Designing a minibinder against myosin-2 essential light chain-like from Malacalcyonacea

Target sequence: MSSLNDREITALKDAIDLYDTVGDGKVDSLALADILRGIGENPTESDVQKFLKQVDPVGNKRISLDDLIPIALSCKQKSRDVQPQEFVDCLRVFDKDCSGNISSAELRQVLTTLGDKLSTDDVDMLTSGLEHKGQVNYEEFVRSVMSG

Starting binder: SDEIKYELILILFLILVFLLRSDSKEQLRRARDRFLSSLDEIEEENPDSKEEVERLKRFVKSEYDYREKKGDKFDKKKVKRMALREAQNIKEED

Predicted starting complex, target first:
Amino acid sequence: MSSLNDREITALKDAIDLYDTVGDGKVDSLALADILRGIGENPTESDVQKFLKQVDPVGNKRISLDDLIPIALSCKQKSRDVQPQEFVDCLRVFDKDCSGNISSAELRQVLTTLGDKLSTDDVDMLTSGLEHKGQVNYEEFVRSVMSG
Amino acid sequence: SDEIKYELILILFLILVFLLRSDSKEQLRRARDRFLSSLDEIEEENPDSKEEVERLKRFVKSEYDYREKKGDKFDKKKVKRMALREAQNIKEED
């Protein structure tokens, strides 16, 4: 977690090459957001401004690979911490006790609201490895769907 | 009105789950048809939500067809972002 792997570093180098109009192995600070998106990150504008303040507070620096590595790590860490809240919220409606879980029976009932019942195999596929004592942590369920 | 928003976000999540986890073209086609049928019923019962439901129907048609054609090359990361963006749109509309 404290560093990018070789594949990720290569992706950063390729992104730098794409935006390096001068040929010095660096990029204009204005390209920061585009580079991060090019390697698969989705920083907010607020995040980008914070990164720029840290690496180029005056606004006259060309950004190197060494500058980009900690920024990319920060984006990846923030991405891991972000929950797709809208999907969690729709399942939270069924969590009356605010326990963080819904029963497997409730989940099956929710999944059948679509007019057709899911097969046993469908429900097993959806809950694989997430059920404990008849309970499903729906934040983990959503995360398992969204991360893989 | 808030209940319909949560129902649409739930069905969108399920559309995404089956899109990502189906093992065969037959499972994809069955799921697509089931979701389109359910969305038709929701639209008929909720005419005020017609625009949102039609967006979900287009998502199902396009992404399931794309998944079937691309197989292992299907861009899962892109479709997850598209689905989350649509969920945000449904939550925020008047």

All structures and outcomes here are computed, not measured, with each effect derived by comparing predicted interfaces.

Round 1. Judged against the starting binder, our first reference, Y6I, L20N and F59D confer diminished predicted binding. In binder helix 1, I6 keeps tyrosine's packing on target C90 and V93 but loses D89, and N20 gives up a faint touch on target V145. In helix 3, D59 gains a hydrogen bond to the target's E45 backbone, though this brings two acids together. The binder also loses contacts with target L114 and S144. None of the replacements is kept.

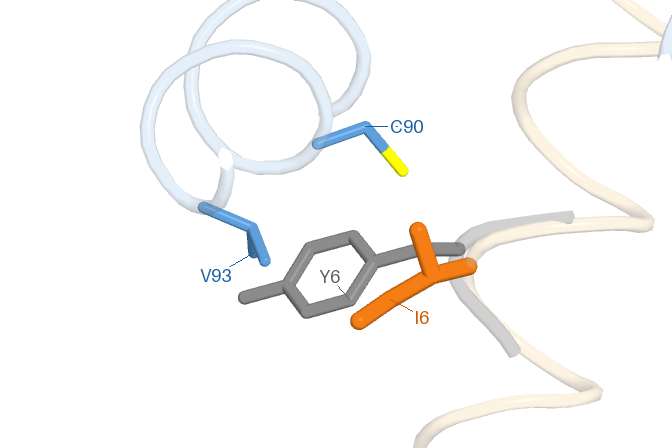
Y6I beside target C90 and V93, with the old side chain gray, the new one orange and target residues blue. Only one of the repeated predictions is pictured each time, with dashes for its possible hydrogen bonds; only those that persist from model to model count as bonds in the text.

Round 2. L10I, F13Y and R81Y, compared with the reference, produce roughly equivalent predicted binding. I10 still packs on target C90 and L91, trading V110 for F94 and L111. Y13 keeps phenylalanine's hydrophobic partners, target F87, F141, V142 and V145, and adds a hydrogen bond to the F141 backbone. Y81, in helix 4, settles against target N42 and S79. The helix 1 replacements preserve size and character, which may explain the tolerance. The reference stays.

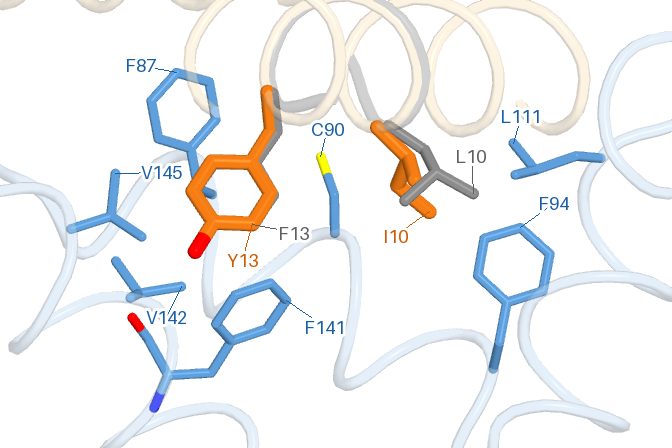
F13Y and L10I among target F87, C90, F94, L111, F141, V142 and V145.

Round 3. Given L20N, E41K and R85I, predicted binding rises. Binder position 20 still only grazes target V145, and position 41 stays out of contact. The visible change is in helix 4, where I85 packs on target N42 and S79 and arginine had no lasting partner. A compact, branched side chain may seat better there, although its effect isn't isolated. Binder S37 also gains a hydrogen bond to target D116. All three replacements enter the new reference.

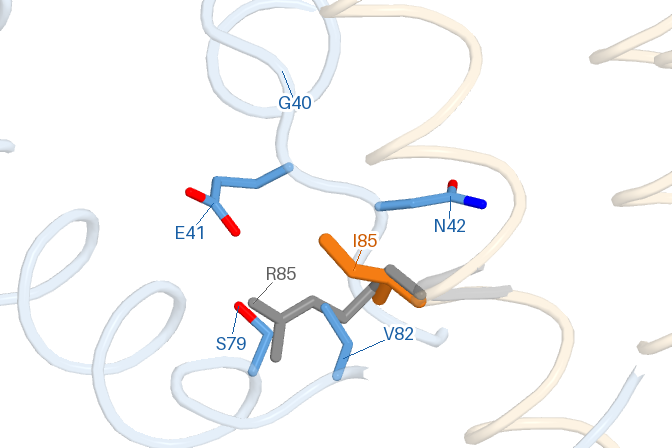
R85I near target G40, E41, N42, S79 and V82.

Round 4. L10N, F13P and L84Q are worth a look, because they severely impair predicted binding. The model finds no reliable placement, so there are no new contacts to read. The original binder residues covered much of the target's hydrophobic surface: L10 on C90, L91 and L114, F13 around F87 and F141, and L84 on V82, P84, F87 and M146. Polar amides suit such surfaces poorly, and proline tends to break a helix, so any of them could be responsible.

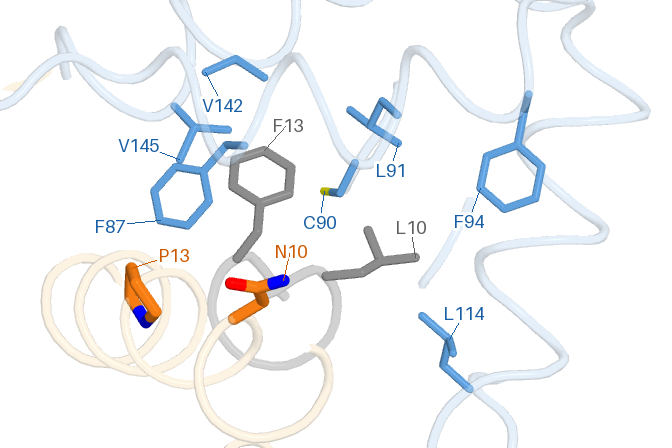
F13P and L10N overlaid on the earlier pose, with target F87, C90, L91, F94, L114, V142 and V145.

Round 5. Against the reference, F18L, E51H and E86H confer greatly diminished predicted binding. Binder F18, in helix 1, spans target D122, M125 and L126, while the smaller leucine reaches only L126. H51 removes a like-charge pairing with target E45 along with the packing there, and H86 keeps the hydrogen bond to target N42. Binder R58 also loses its salt bridge to target E45. The missing ring is a plausible cause, but it isn't tested alone.

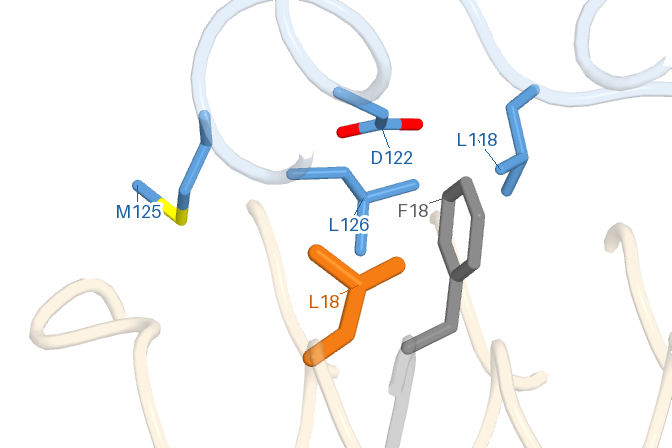
F18L beside target L118, D122, M125 and L126.

Round 6. Y6N alone produces tighter predicted binding than the reference. Near the start of binder helix 1, tyrosine packs on target C90, whereas asparagine merely brushes C90 and V93. The binder also loses a hydrogen bond to target N42 and a salt bridge to target E86, so the contacts don't explain the gain. Perhaps a small polar residue sits more comfortably at this edge. Y6N is carried into the reference.

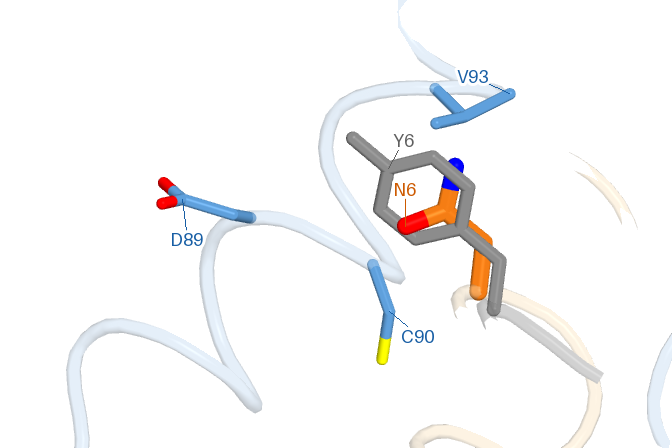
Y6N beside target D89, C90 and V93.

Round 7. With D48E, predicted binding stays about level. This binder loop position has no lasting target contact with either acid, and one extra methylene leaves the charge unchanged, so little effect is unsurprising. The reference keeps D48.

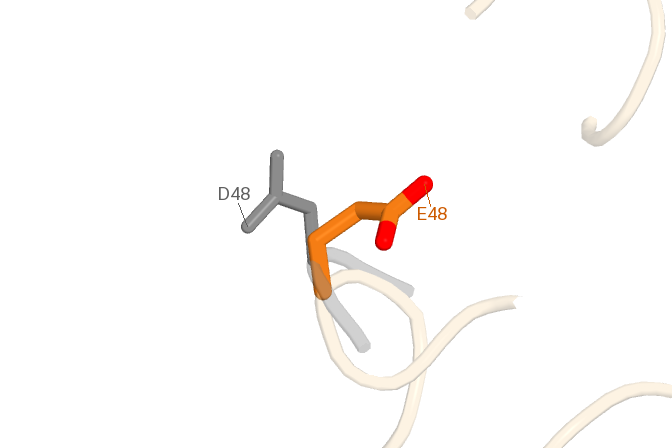
D48E, with no target residue close enough to be drawn.

Round 8. N6I, E52Q and F59D deserve a look, as they sharply impair predicted binding. I6 restores packing on target C90, and binder position 52 stays off the interface. Where F59 had no steady contact, D59 meets target T44 and E45, hydrogen bonding to the E45 backbone while facing its negative charge. Binder R21 loses its hydrogen bond to target S144. Repulsion may contribute, but this combination can't establish that.

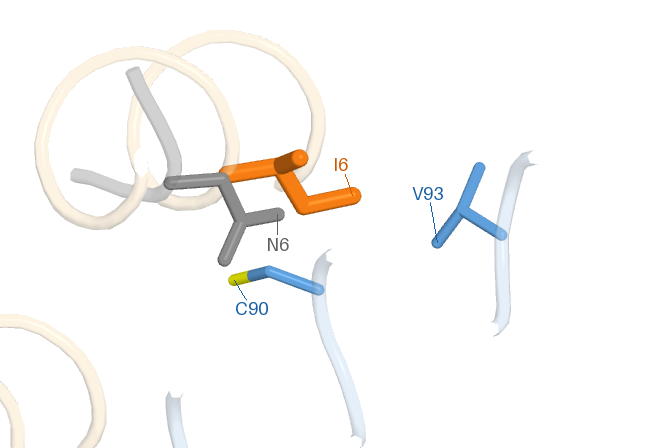
N6I beside target C90 and V93.

Round 9. Judged against the reference, F59D by itself confers much weaker predicted binding. The aspartate only skims target T44, E45 and S46, and binder R55 comes off target T44. Since F59 has no steady target contact, I suspect it supports the binder's own fold, with an acid near target E45 as a further liability. This replacement could also account for the losses in rounds 1 and 8.

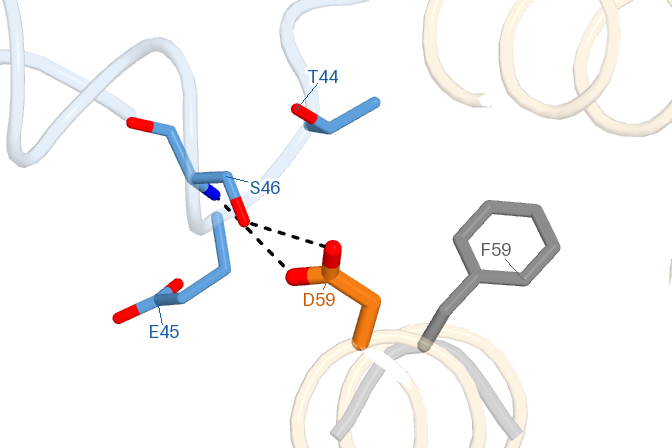
F59D near target T44, E45 and S46.

Round 10. N6I, E7K and Y66R produce far looser predicted binding than the reference, with no dependable pose. Beforehand, binder N6 brushes target C90 and V93, E7 packs on target L114, and Y66 in helix 3 has no steady target contact. The variant reverses one charge and swaps an aromatic ring for another positive charge, but without a pose I can't say which matters.

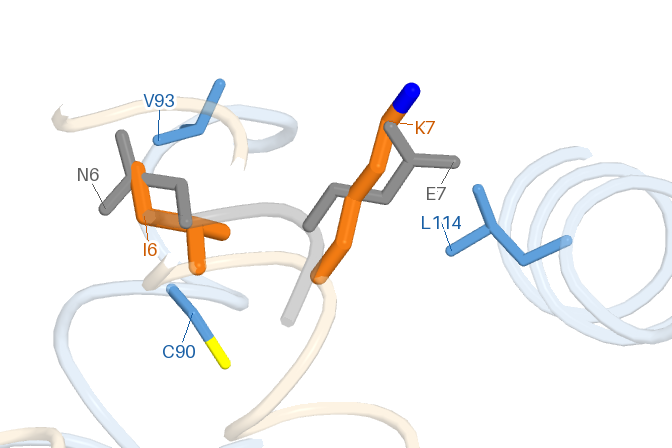
N6I and E7K overlaid on the earlier pose, with target C90, V93 and L114.

Round 11. Given E7L, predicted binding drops steeply. Leucine looks like a natural partner for target L114, yet it makes only glancing contact where the helix 1 glutamate packs properly. Binder S37 loses its hydrogen bond to target D116, and binder R55 leaves target T44. Glutamate's shape or charge may help position this edge of the interface.

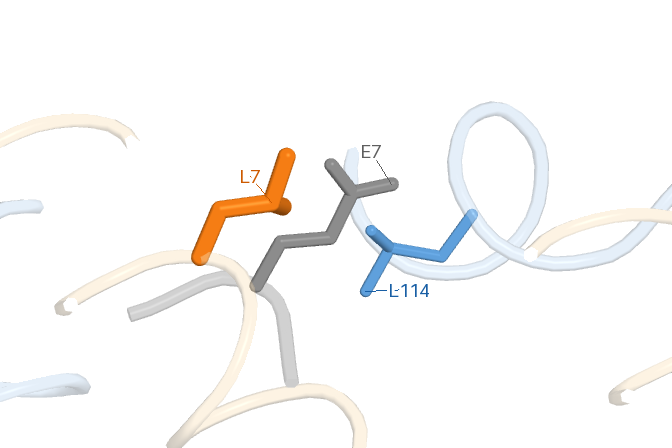
E7L beside target L114.

Round 12. E7K is worth examining on its own, because it badly impairs predicted binding. Lysine loses the contact with target L114 altogether, and the same links to target D116 and T44 disappear. With both a hydrophobic and a positive replacement faring poorly, the preference seems to be for glutamate's acidic group as well as its carbon chain. E7 stays.

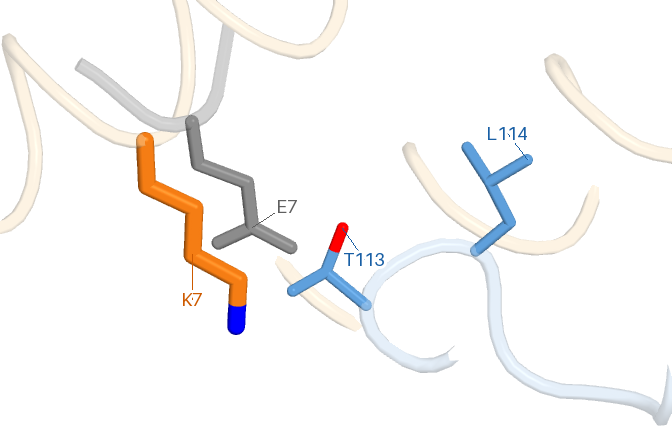
E7K near target T113 and L114.

Round 13. Against the reference, N6I, Q27E and F59D confer heavily diminished predicted binding. I6 packs on target C90 and V93, E27 in helix 2 loses glutamine's slight contact with target D122 and M125, and D59 again sits against target E45. The pose shifts, and binder F18 comes away from target D122 and L126. F59D is costly enough alone that the other replacements can't be judged.

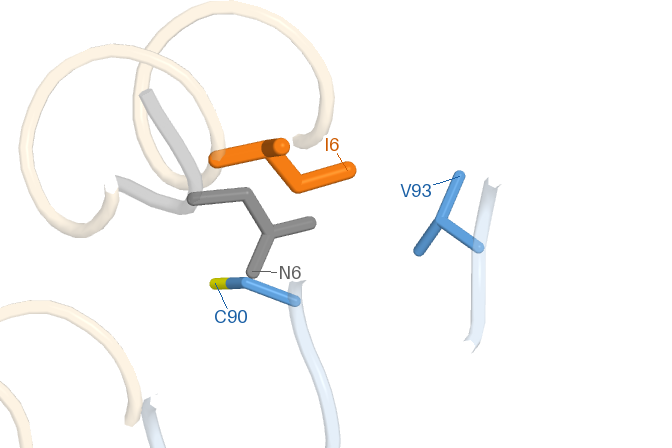
N6I against target C90 and V93.

Round 14. N6I, E7K and E52Q produce much looser predicted binding than the reference. I6 moves from the target's C90 and V93 to F94, K7 leaves target L114 and just grazes V110, and Q52 remains uninvolved. Binder L10 also loses target L114, and the hydrogen bond to target D116 goes again. E7K could explain the result, so isoleucine at position 6 still has no clean test.

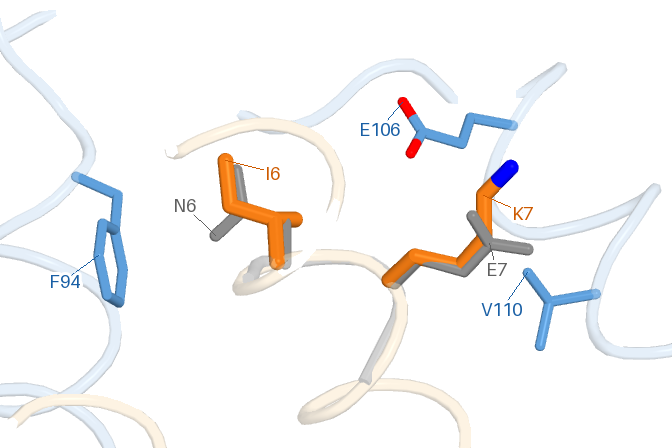
N6I and E7K with target F94, E106 and V110.

Round 15. With K76E in binder helix 4, predicted binding falls a long way. Lysine lightly touches G148, the last residue of the target chain shown, and glutamate makes no steady contact. Nearby binder K80 loses its hydrogen bonds to the target's M146 and G148 backbones, gaining one to V145. A likely reading is that this end of the target, with its exposed carbonyls, favors positive neighbors. K76 stays.

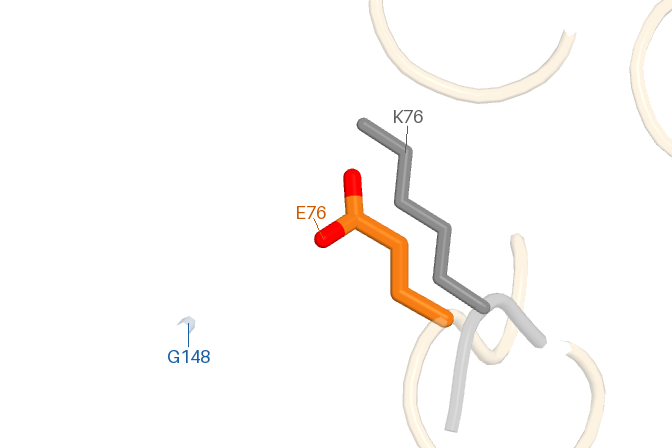
K76E near target G148.

The best design is the reference from round 6, carrying Y6N, L20N, E41K and R85I. It has a confidently modelled interface and is predicted to bind far better than the starting binder.

Final binder: SDEIKNELILILFLILVFLNRSDSKEQLRRARDRFLSSLDKIEEENPDSKEEVERLKRFVKSEYDYREKKGDKFDKKKVKRMALIEAQNIKEED

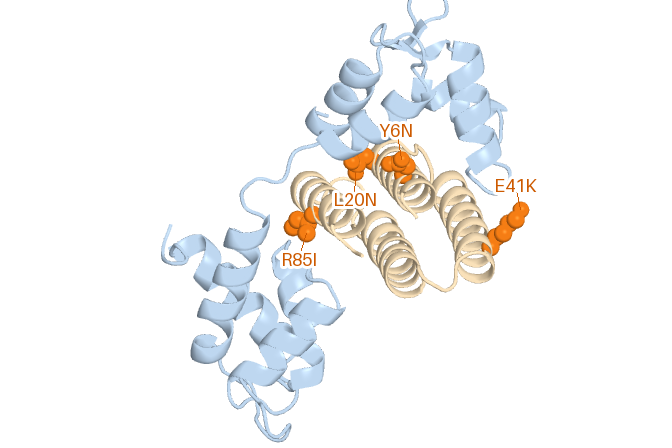
The whole final complex, with the target pale blue, the binder pale orange and side chains that differ from the start as orange spheres.

The predictions favor a hydrophobic face on binder helix 1. I9, L10, L12, F13 and L14 cover the target's F87, C90, L91, F94, L111 and L114, while F13, L16 and V17 meet its F141 to M146 stretch. Aromatic F18 lies across target L118, D122 and L126. Helix 4 adds L84 on target F87 and M146, and I85 by target N42 and S79. Isoleucine at binder position 10 and tyrosine at 13 appear tolerable in the combination tried.

Around that core, the predictions favor small, polar N6, acidic E7 beside target L114, and positive K76 and K80 near the target's chain end. Binder R21, R34 and S37 supply polar links to target S144, D122 and D116, respectively. Avoid leucine or lysine at binder position 7 and acids at 59 or 76, each very costly alone. On weaker evidence from combined replacements, also avoid polar residues at 10 and 84, proline at 13, and shrinking F18.